Side-chain substitutions in a minibinder against a DUF4160 protein

The target is a bacterial DUF4160 domain-containing protein: MPTVFQDGPYSFVFFSSDQGEPPHIHVKRERQIAKFWLNPTSLAKNRGFKEHELNEIGRLVVKHQKPLLEAWHDYFGS

The starting binder has 87 residues: MNVDVERLKRDFRGKSFASSKAMMADGNRIIREAGRFLSEEKVAQVEFKFDDKAEYHAKTMSARAAIIRAFDLGMDQVREFLEAKAQ

This is the structural model for those sequences.
Amino acid sequence: MPTVFQDGPYSFVFFSSDQGEPPHIHVKRERQIAKFWLNPTSLAKNRGFKEHELNEIGRLVVKHQKPLLEAWHDYFGS
Amino acid sequence: MNVDVERLKRDFRGKSFASSKAMMADGNRIIREAGRFLSEEKVAQVEFKFDDKAEYHAKTMSARAAIIRAFDLGMDQVREFLEAKAQ
Repeated sequence: MPTVFQDGPYSFVFFSSDQGEPPHIHVKRERQIAKFWLNPTSLAKNRGFKEHELNEIGRLVVKHQKPLLEAWHDYFGS
Repeated sequence: MNVDVERLKRDFRGKSFASSKAMMADGNRIIREAGRFLSEEKVAQVEFKFDDKAEYHAKTMSARAAIIRAFDLGMDQVREFLEAKAQ
């Protein structure tokens, strides 16, 4: 599973089986994982992150939206 | 480690379930058993993806078909993690 980048304690990753879905990113810390859609940015699924952590992660996803969309296109060829 | 992922996929596809909830529970049980030598973090990633993919694919196919597809993907990920650990 390729890590796109790290920001603070959070890893931003794509799963190889994500091809064919709308652009999104998984954000991981330890055992916690959340999925965010990228266009537009919104929370899709959360496992284990608390509300204040999701708020922080949401701001990071918005901040990095353009490079995350570019990385999605480059990785999945769409 | 000798996890027969292809057998587990065939066995799961052949089972009958009273509900999608029961089918998901059994899929997660098998993932945990097959991944018992992986870290808790890796098993959690596979479980998250299984749940997420089953929900996503159910938008365009039957719930049963979506769960089977998600399970196959999850079991392939377990195999990849086990192979990487053996390296």

The site spans target strands carrying His26, Lys28, Ile33, Ala34, Lys35, Trp37, Lys45 and Arg47, a helical turn from Ser16 to Asp18, and loops carrying Met1, Phe15, Glu21, Pro22, Glu30 and Arg31. The binder meets it with helices 3 and 4. All structures and binding effects here come from computation, not measurement. Substitutions are always in the binder, and each mutant is compared with its parent, the best design so far.

Glu41Lys/Glu55Asn changes two helix 3 acids, one touching target Glu30, the other salt-bridged to target Lys45. The mutant ranks far worse. No reliable complex emerges, perhaps because a more positive helix suits this basic surface poorly.

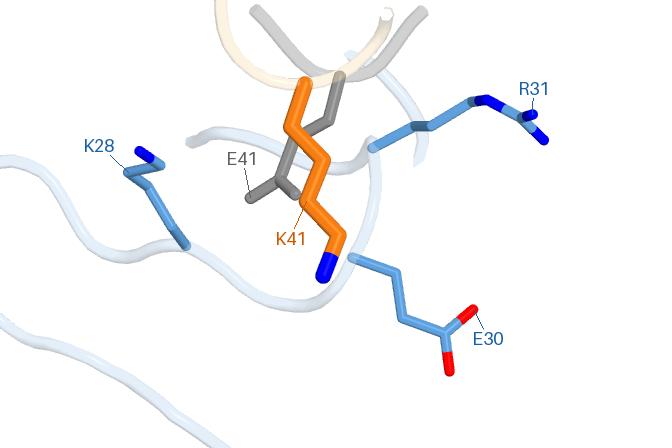
Glu41Lys near target Lys28, Glu30 and Arg31, with the old side chain gray, the new orange and the target's residues blue. Throughout, dashed lines are the polar contacts of just the one model drawn; the text follows the consensus of the predictions, so the two can differ.

Glu40Asp/Asp52Asn alters helix 3 acids paired with target Arg31 and Lys35, respectively. Predicted binding is much weaker. The binder cannot be placed with confidence, and the effects of shortening one acid and neutralizing the other cannot be separated.

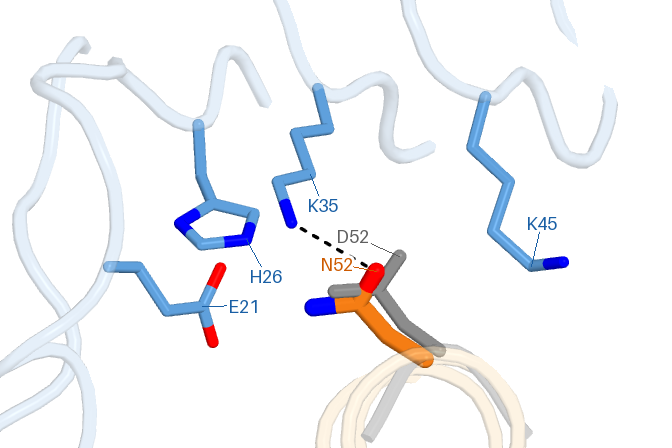
Asp52Asn with target Glu21, His26, Lys35 and Lys45.

In Asn28Phe/Lys49Val, the helix 2 asparagine has no lasting target contact, while the helix 3 lysine lies against target Phe15. This mutant ranks far better and becomes the parent. Binder Phe28 still lacks a steady partner, Val49 keeps the aromatic contact, and binder Asp51 gains a salt bridge to target Lys45. Valine plausibly suits a nonpolar neighbor better than lysine, though either substitution could be responsible.

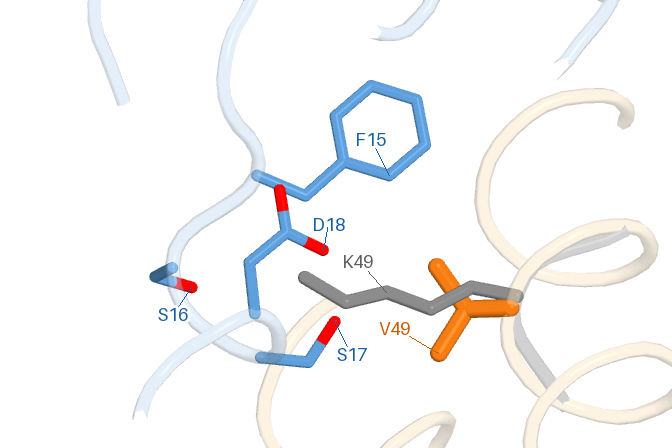
Lys49Val with target Phe15, Ser16, Ser17 and Asp18.

Glu40Trp/Glu47Trp/Phe48Glu replaces helix 3 acids paired with target Arg31 and Arg47, plus a ring nestled among target His26, Ile33, Lys35, Lys45 and Arg47. It is predicted to be very damaging. Binder Glu48 pairs with target Lys45 and Arg47, but both original salt bridges vanish, as does position 48's packing against target His26 and Lys35. The new ion pairs apparently cannot compensate.

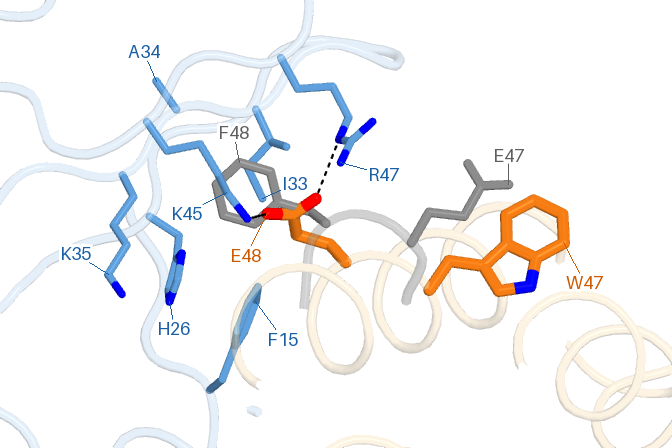
Phe48Glu and Glu47Trp with target residues including His26, Ile33, Lys45 and Arg47.

Gln45Met changes a helix 3 residue that touches target Phe15 and hydrogen-bonds to target Lys28. The ranking hardly moves, and the parent stays. Methionine contacts target Met1, Phe15, Lys28 and Ile33, so broader packing may offset the lost hydrogen bond.

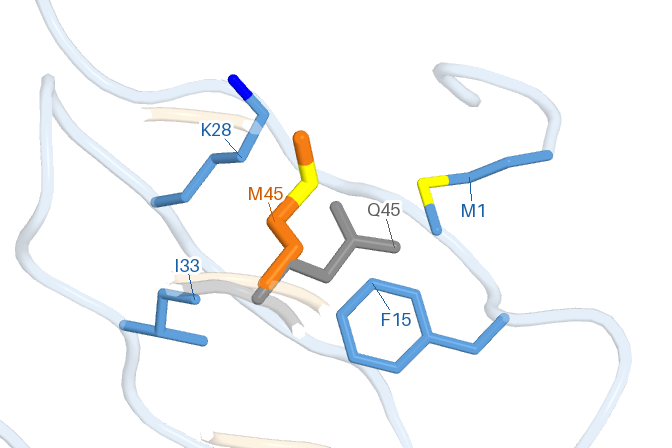
Gln45Met with target Met1, Phe15, Lys28 and Ile33.

Phe81Leu alters a helix 4 residue resting on target Met1. Predicted binding is stronger, and the substitution is kept. Leucine preserves that contact, while binder Glu80 gains a hydrogen bond to the backbone of target Met1. The smaller side chain may let the target's terminus settle closer.

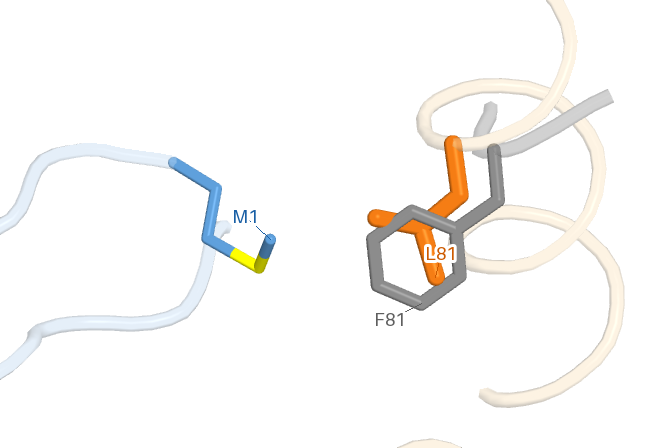
Phe81Leu beside target Met1.

In Glu41Thr/Glu80Asp, the first glutamate pairs with target Lys28 and touches target Glu30; the second, on helix 4, hydrogen-bonds to target Met1 and Ser16. The mutant is far inferior by the score. Both replacements merely graze the target, suggesting that glutamate's reach or charge matters at one or both positions.

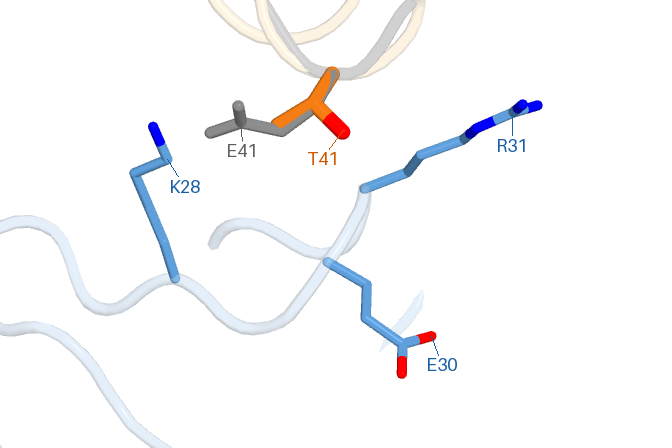
Glu41Thr with target Lys28, Glu30 and Arg31.

Glu41Tyr/Val49Trp puts aromatics at positions contacting target Lys28, Glu30 and Phe15. It is a much poorer predicted binder. Tryptophan adds a hydrogen bond to the backbone of target Ser16, but tyrosine forfeits the salt bridge, and binder Lys53 stops packing against target Ser17 and Glu21. Lost charge and crowding may both contribute.

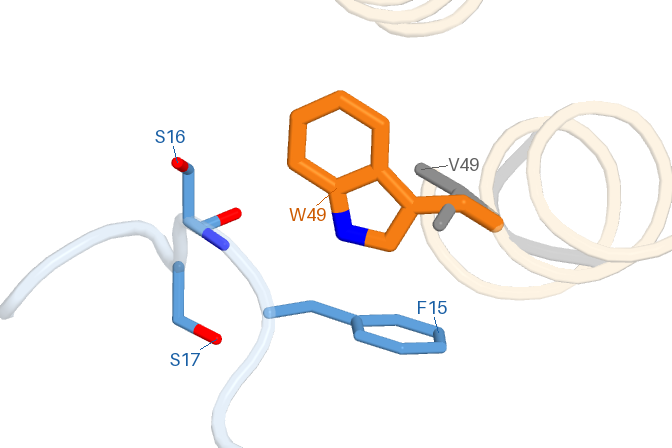
Val49Trp with target Phe15, Ser16 and Ser17.

Ala44Phe/Tyr56Gln/Leu73Ile spans helices 3 and 4. The alanine's backbone hydrogen-bonds to target Arg47, the tyrosine lies against target Glu21 and Trp37, and the leucine meets target Ser17. The mutant ranks far worse. Phenylalanine adds packing on target Arg31 and Arg47, but glutamine and isoleucine scarcely reach the target, probably outweighing that gain.

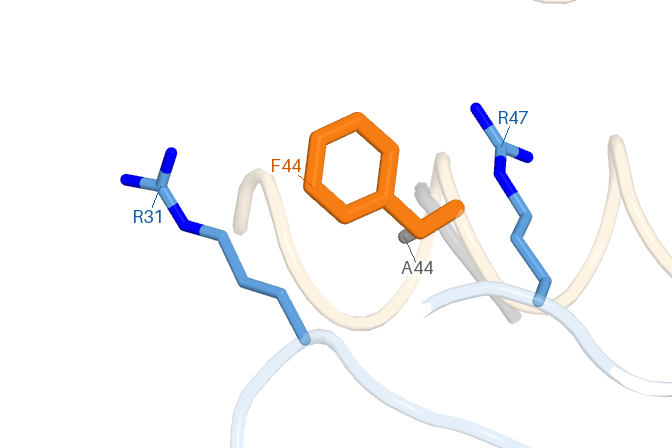
Ala44Phe with target Arg31 and Arg47.

Phe48Tyr/Asp52Met/Leu81Gln changes the ring on the target strands, the acid paired with target Lys35, and the leucine on target Met1. The combination is predicted to be tolerated, without gain, so the parent stays. Tyrosine hydrogen-bonds to target His26 and the Lys35 backbone, methionine retains packing without the salt bridge, and glutamine only brushes target Met1. Gains and losses may cancel.

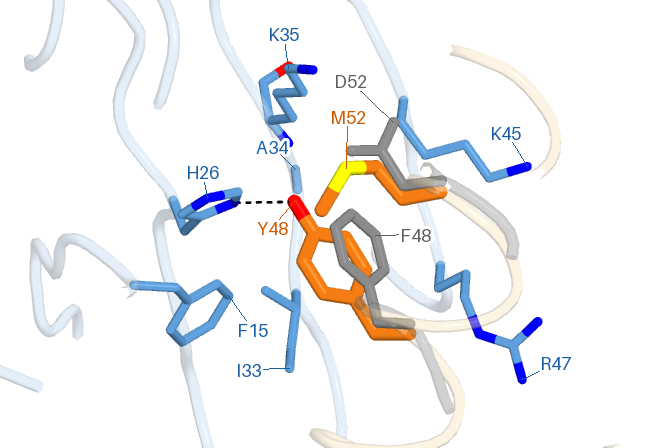
Phe48Tyr and Asp52Met with target residues including His26, Ile33, Lys35 and Lys45.

Asp52Asn/Glu80Asp alters the partner of target Lys35 and the acid bonded to target Met1 and Ser16. Predicted binding is far weaker. Asparagine still hydrogen-bonds to target Lys35, whereas binder Asp80 has no stable contact. Since position 52 loses its charge in the previous mutant without net cost, suspicion falls on Glu80Asp, although neither substitution is isolated.

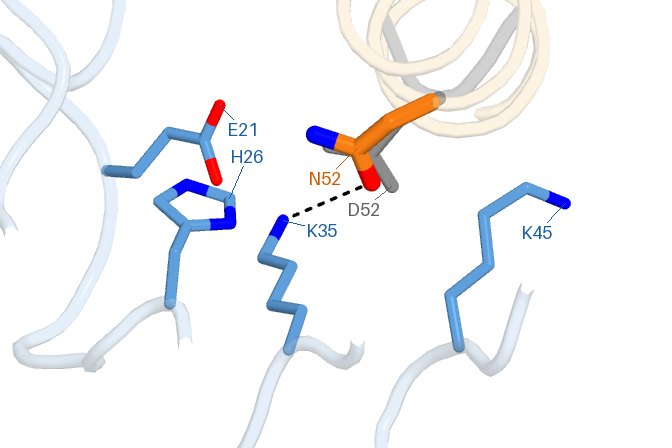
Asp52Asn near target Glu21, His26, Lys35 and Lys45.

Val49Leu/Tyr56Gly/Leu81Arg changes residues lying on target Phe15, on target Glu21 and Trp37, and on target Met1, respectively. It ranks far worse. Leucine shifts to target Ser17, glycine loses contact, and arginine hardly reaches its partner. Reduced packing is a likely cause, and glycine may also destabilize the helix.

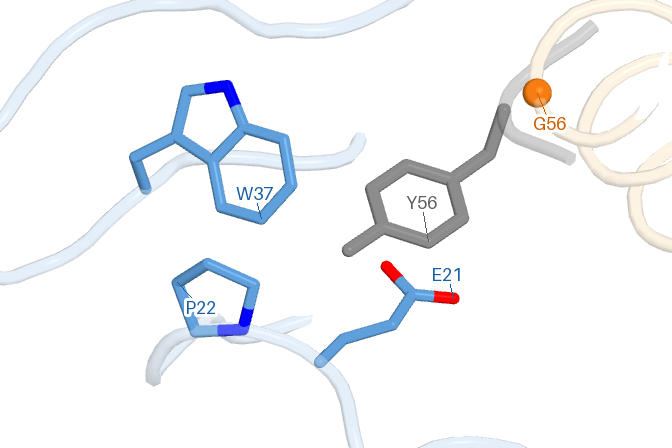
Tyr56Gly with target Glu21, Pro22 and Trp37.

Phe48Met/Lys59Gly/Gln77His replaces the ring on the target strands, a helix 3 lysine without a steady partner, and a helix 4 glutamine touching target Met1. The mutant is superior by the score and becomes the parent. Methionine retains the ring's contacts, histidine also reaches target Phe15, and binder Asp51 now rests against target Arg47. Closer fit or reduced positive charge could explain this, but no single substitution can be credited.

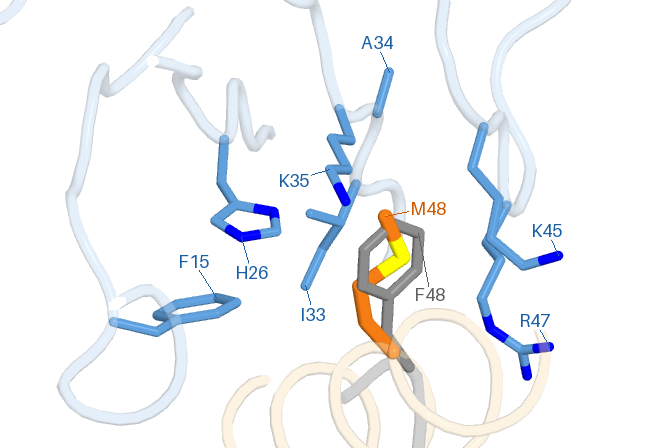
Phe48Met with target residues including His26, Ile33, Lys35 and Arg47.

Lys53Asn changes a helix 3 lysine that touches target Ser17 and forms salt bridges with target Asp18 and Glu21, while lying close to target Lys35. It is predicted to be highly damaging. No dependable binding geometry results, suggesting that the lysine helps anchor the binder.

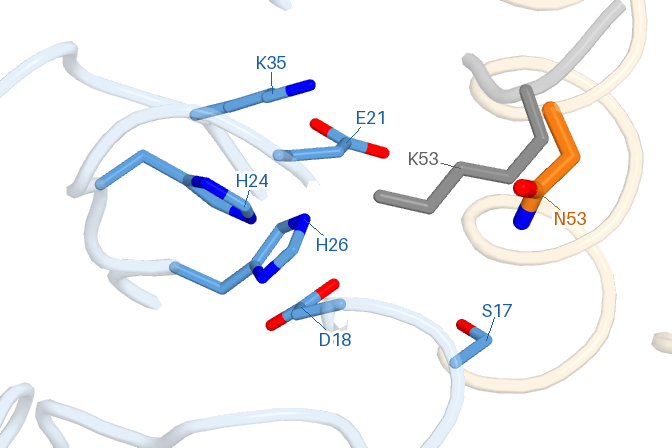
Lys53Asn with target residues including Ser17, Asp18 and Glu21.

Lys53Gln puts a longer amide in place of the same partner of target Asp18 and Glu21. Predicted binding is again much weaker. Glutamine hydrogen-bonds to target Glu21, but the salt bridges disappear, and binder Tyr56, Leu73 and Glu80 lose interactions too. Together, these single substitutions imply a need for positive charge here.

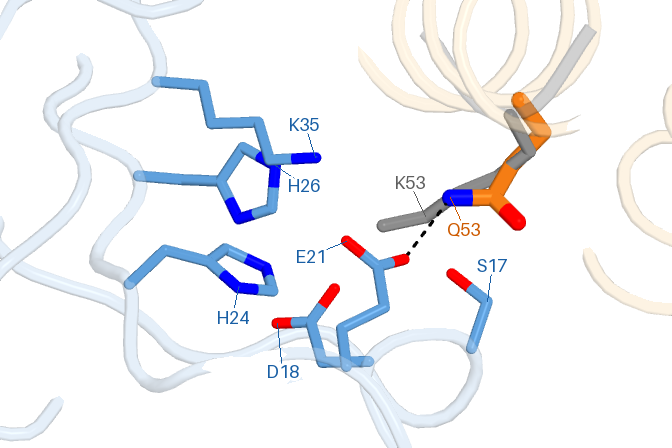
Lys53Gln with target residues including Ser17, Asp18 and Glu21.

Asp51Asn/Glu55Lys alters two helix 3 acids paired with target Lys45, the first also with target Arg47. The result is a far poorer predicted binder. Its placement is uncertain, plausibly because attraction to this basic patch gives way to repulsion.

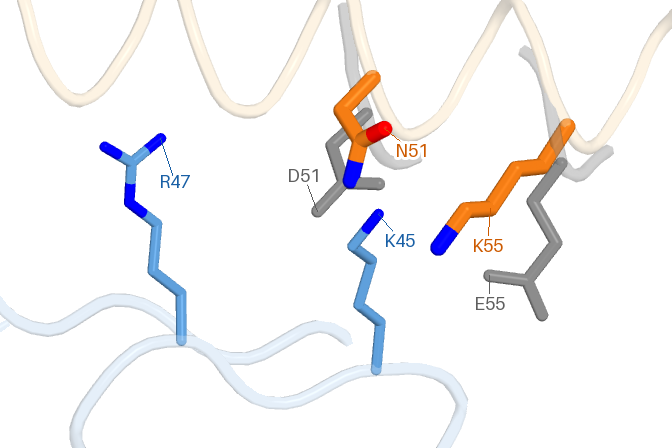
Asp51Asn and Glu55Lys with target Lys45 and Arg47.

Glu40Leu replaces an acid that both lies against target Arg31 and pairs with its charge. It ranks about level with the parent, which is retained. Leucine keeps the packing, so this salt bridge appears dispensable.

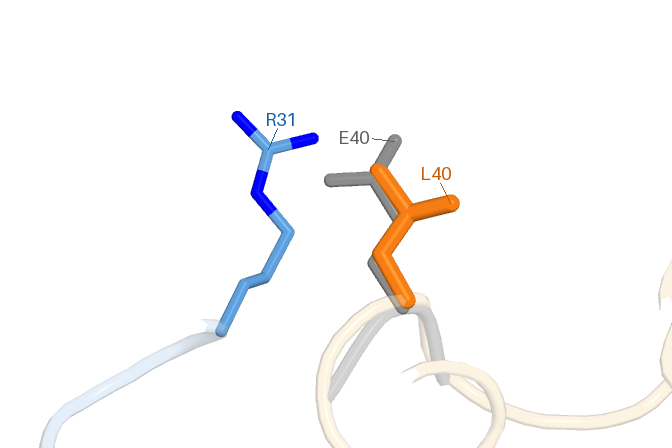
Glu40Leu beside target Arg31.

Met48Glu/Tyr56Asp/His77Leu changes the methionine on the target strands, the tyrosine on target Glu21, Pro22 and Trp37, and the histidine on target Met1 and Phe15. The mutant ranks far worse. Without a trustworthy complex the cause is uncertain, but burying one acid and placing another near target Glu21 would probably be costly.

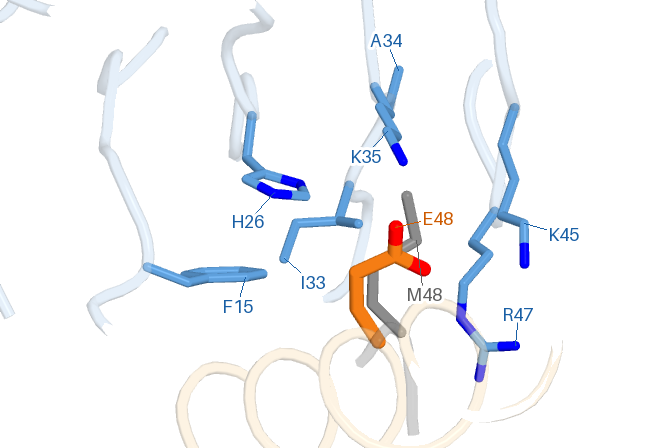
Met48Glu with target residues including His26, Ile33, Lys35 and Arg47.

The best design, Asn28Phe/Phe48Met/Lys49Val/Lys59Gly/Gln77His/Phe81Leu, ranks far better than the start and has a confidently predicted interface. Its sequence is: MNVDVERLKRDFRGKSFASSKAMMADGFRIIREAGRFLSEEKVAQVEMVFDDKAEYHAGTMSARAAIIRAFDLGMDHVRELLEAKAQ

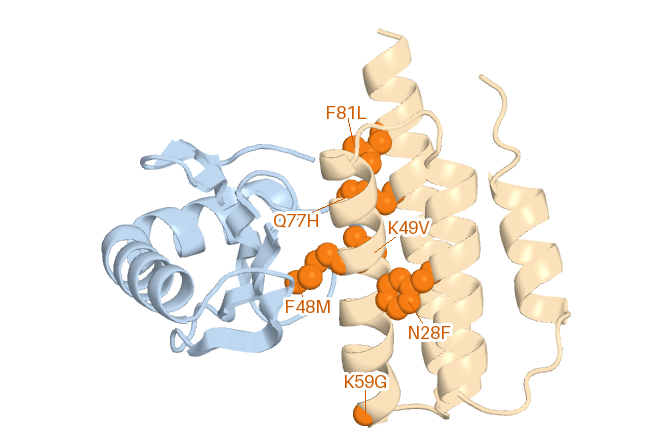
The final complex, with the target pale blue, the binder pale orange and side chains that differ from the start as orange spheres.

The predictions favor a binder whose helix 3 combines nonpolar packing with matched charges. Position 48 suits a large, uncharged side chain, such as methionine or phenylalanine, against the target strands. Position 49 suits a compact valine beside target Phe15, and position 56 a tyrosine beside target Trp37. The clearest preference is for lysine at 53, facing target Asp18 and Glu21. Acids at 41, 47, 51, 52 and 55 complement the target's lysines and arginines, although that evidence comes from combined substitutions, and one tolerated mutant has methionine at 52. On helix 4, the predictions favor leucine at 81 and, less certainly, glutamate at 80 and histidine at 77, all around target Met1.

Positions 40 and 45 accept leucine and methionine, respectively. The predictions argue against neutral amides at 53 and, from combined substitutions, against glutamate at 48, bulk at 49, lysine at 41 or 55, smaller residues at 56 and a shortened acid at 80.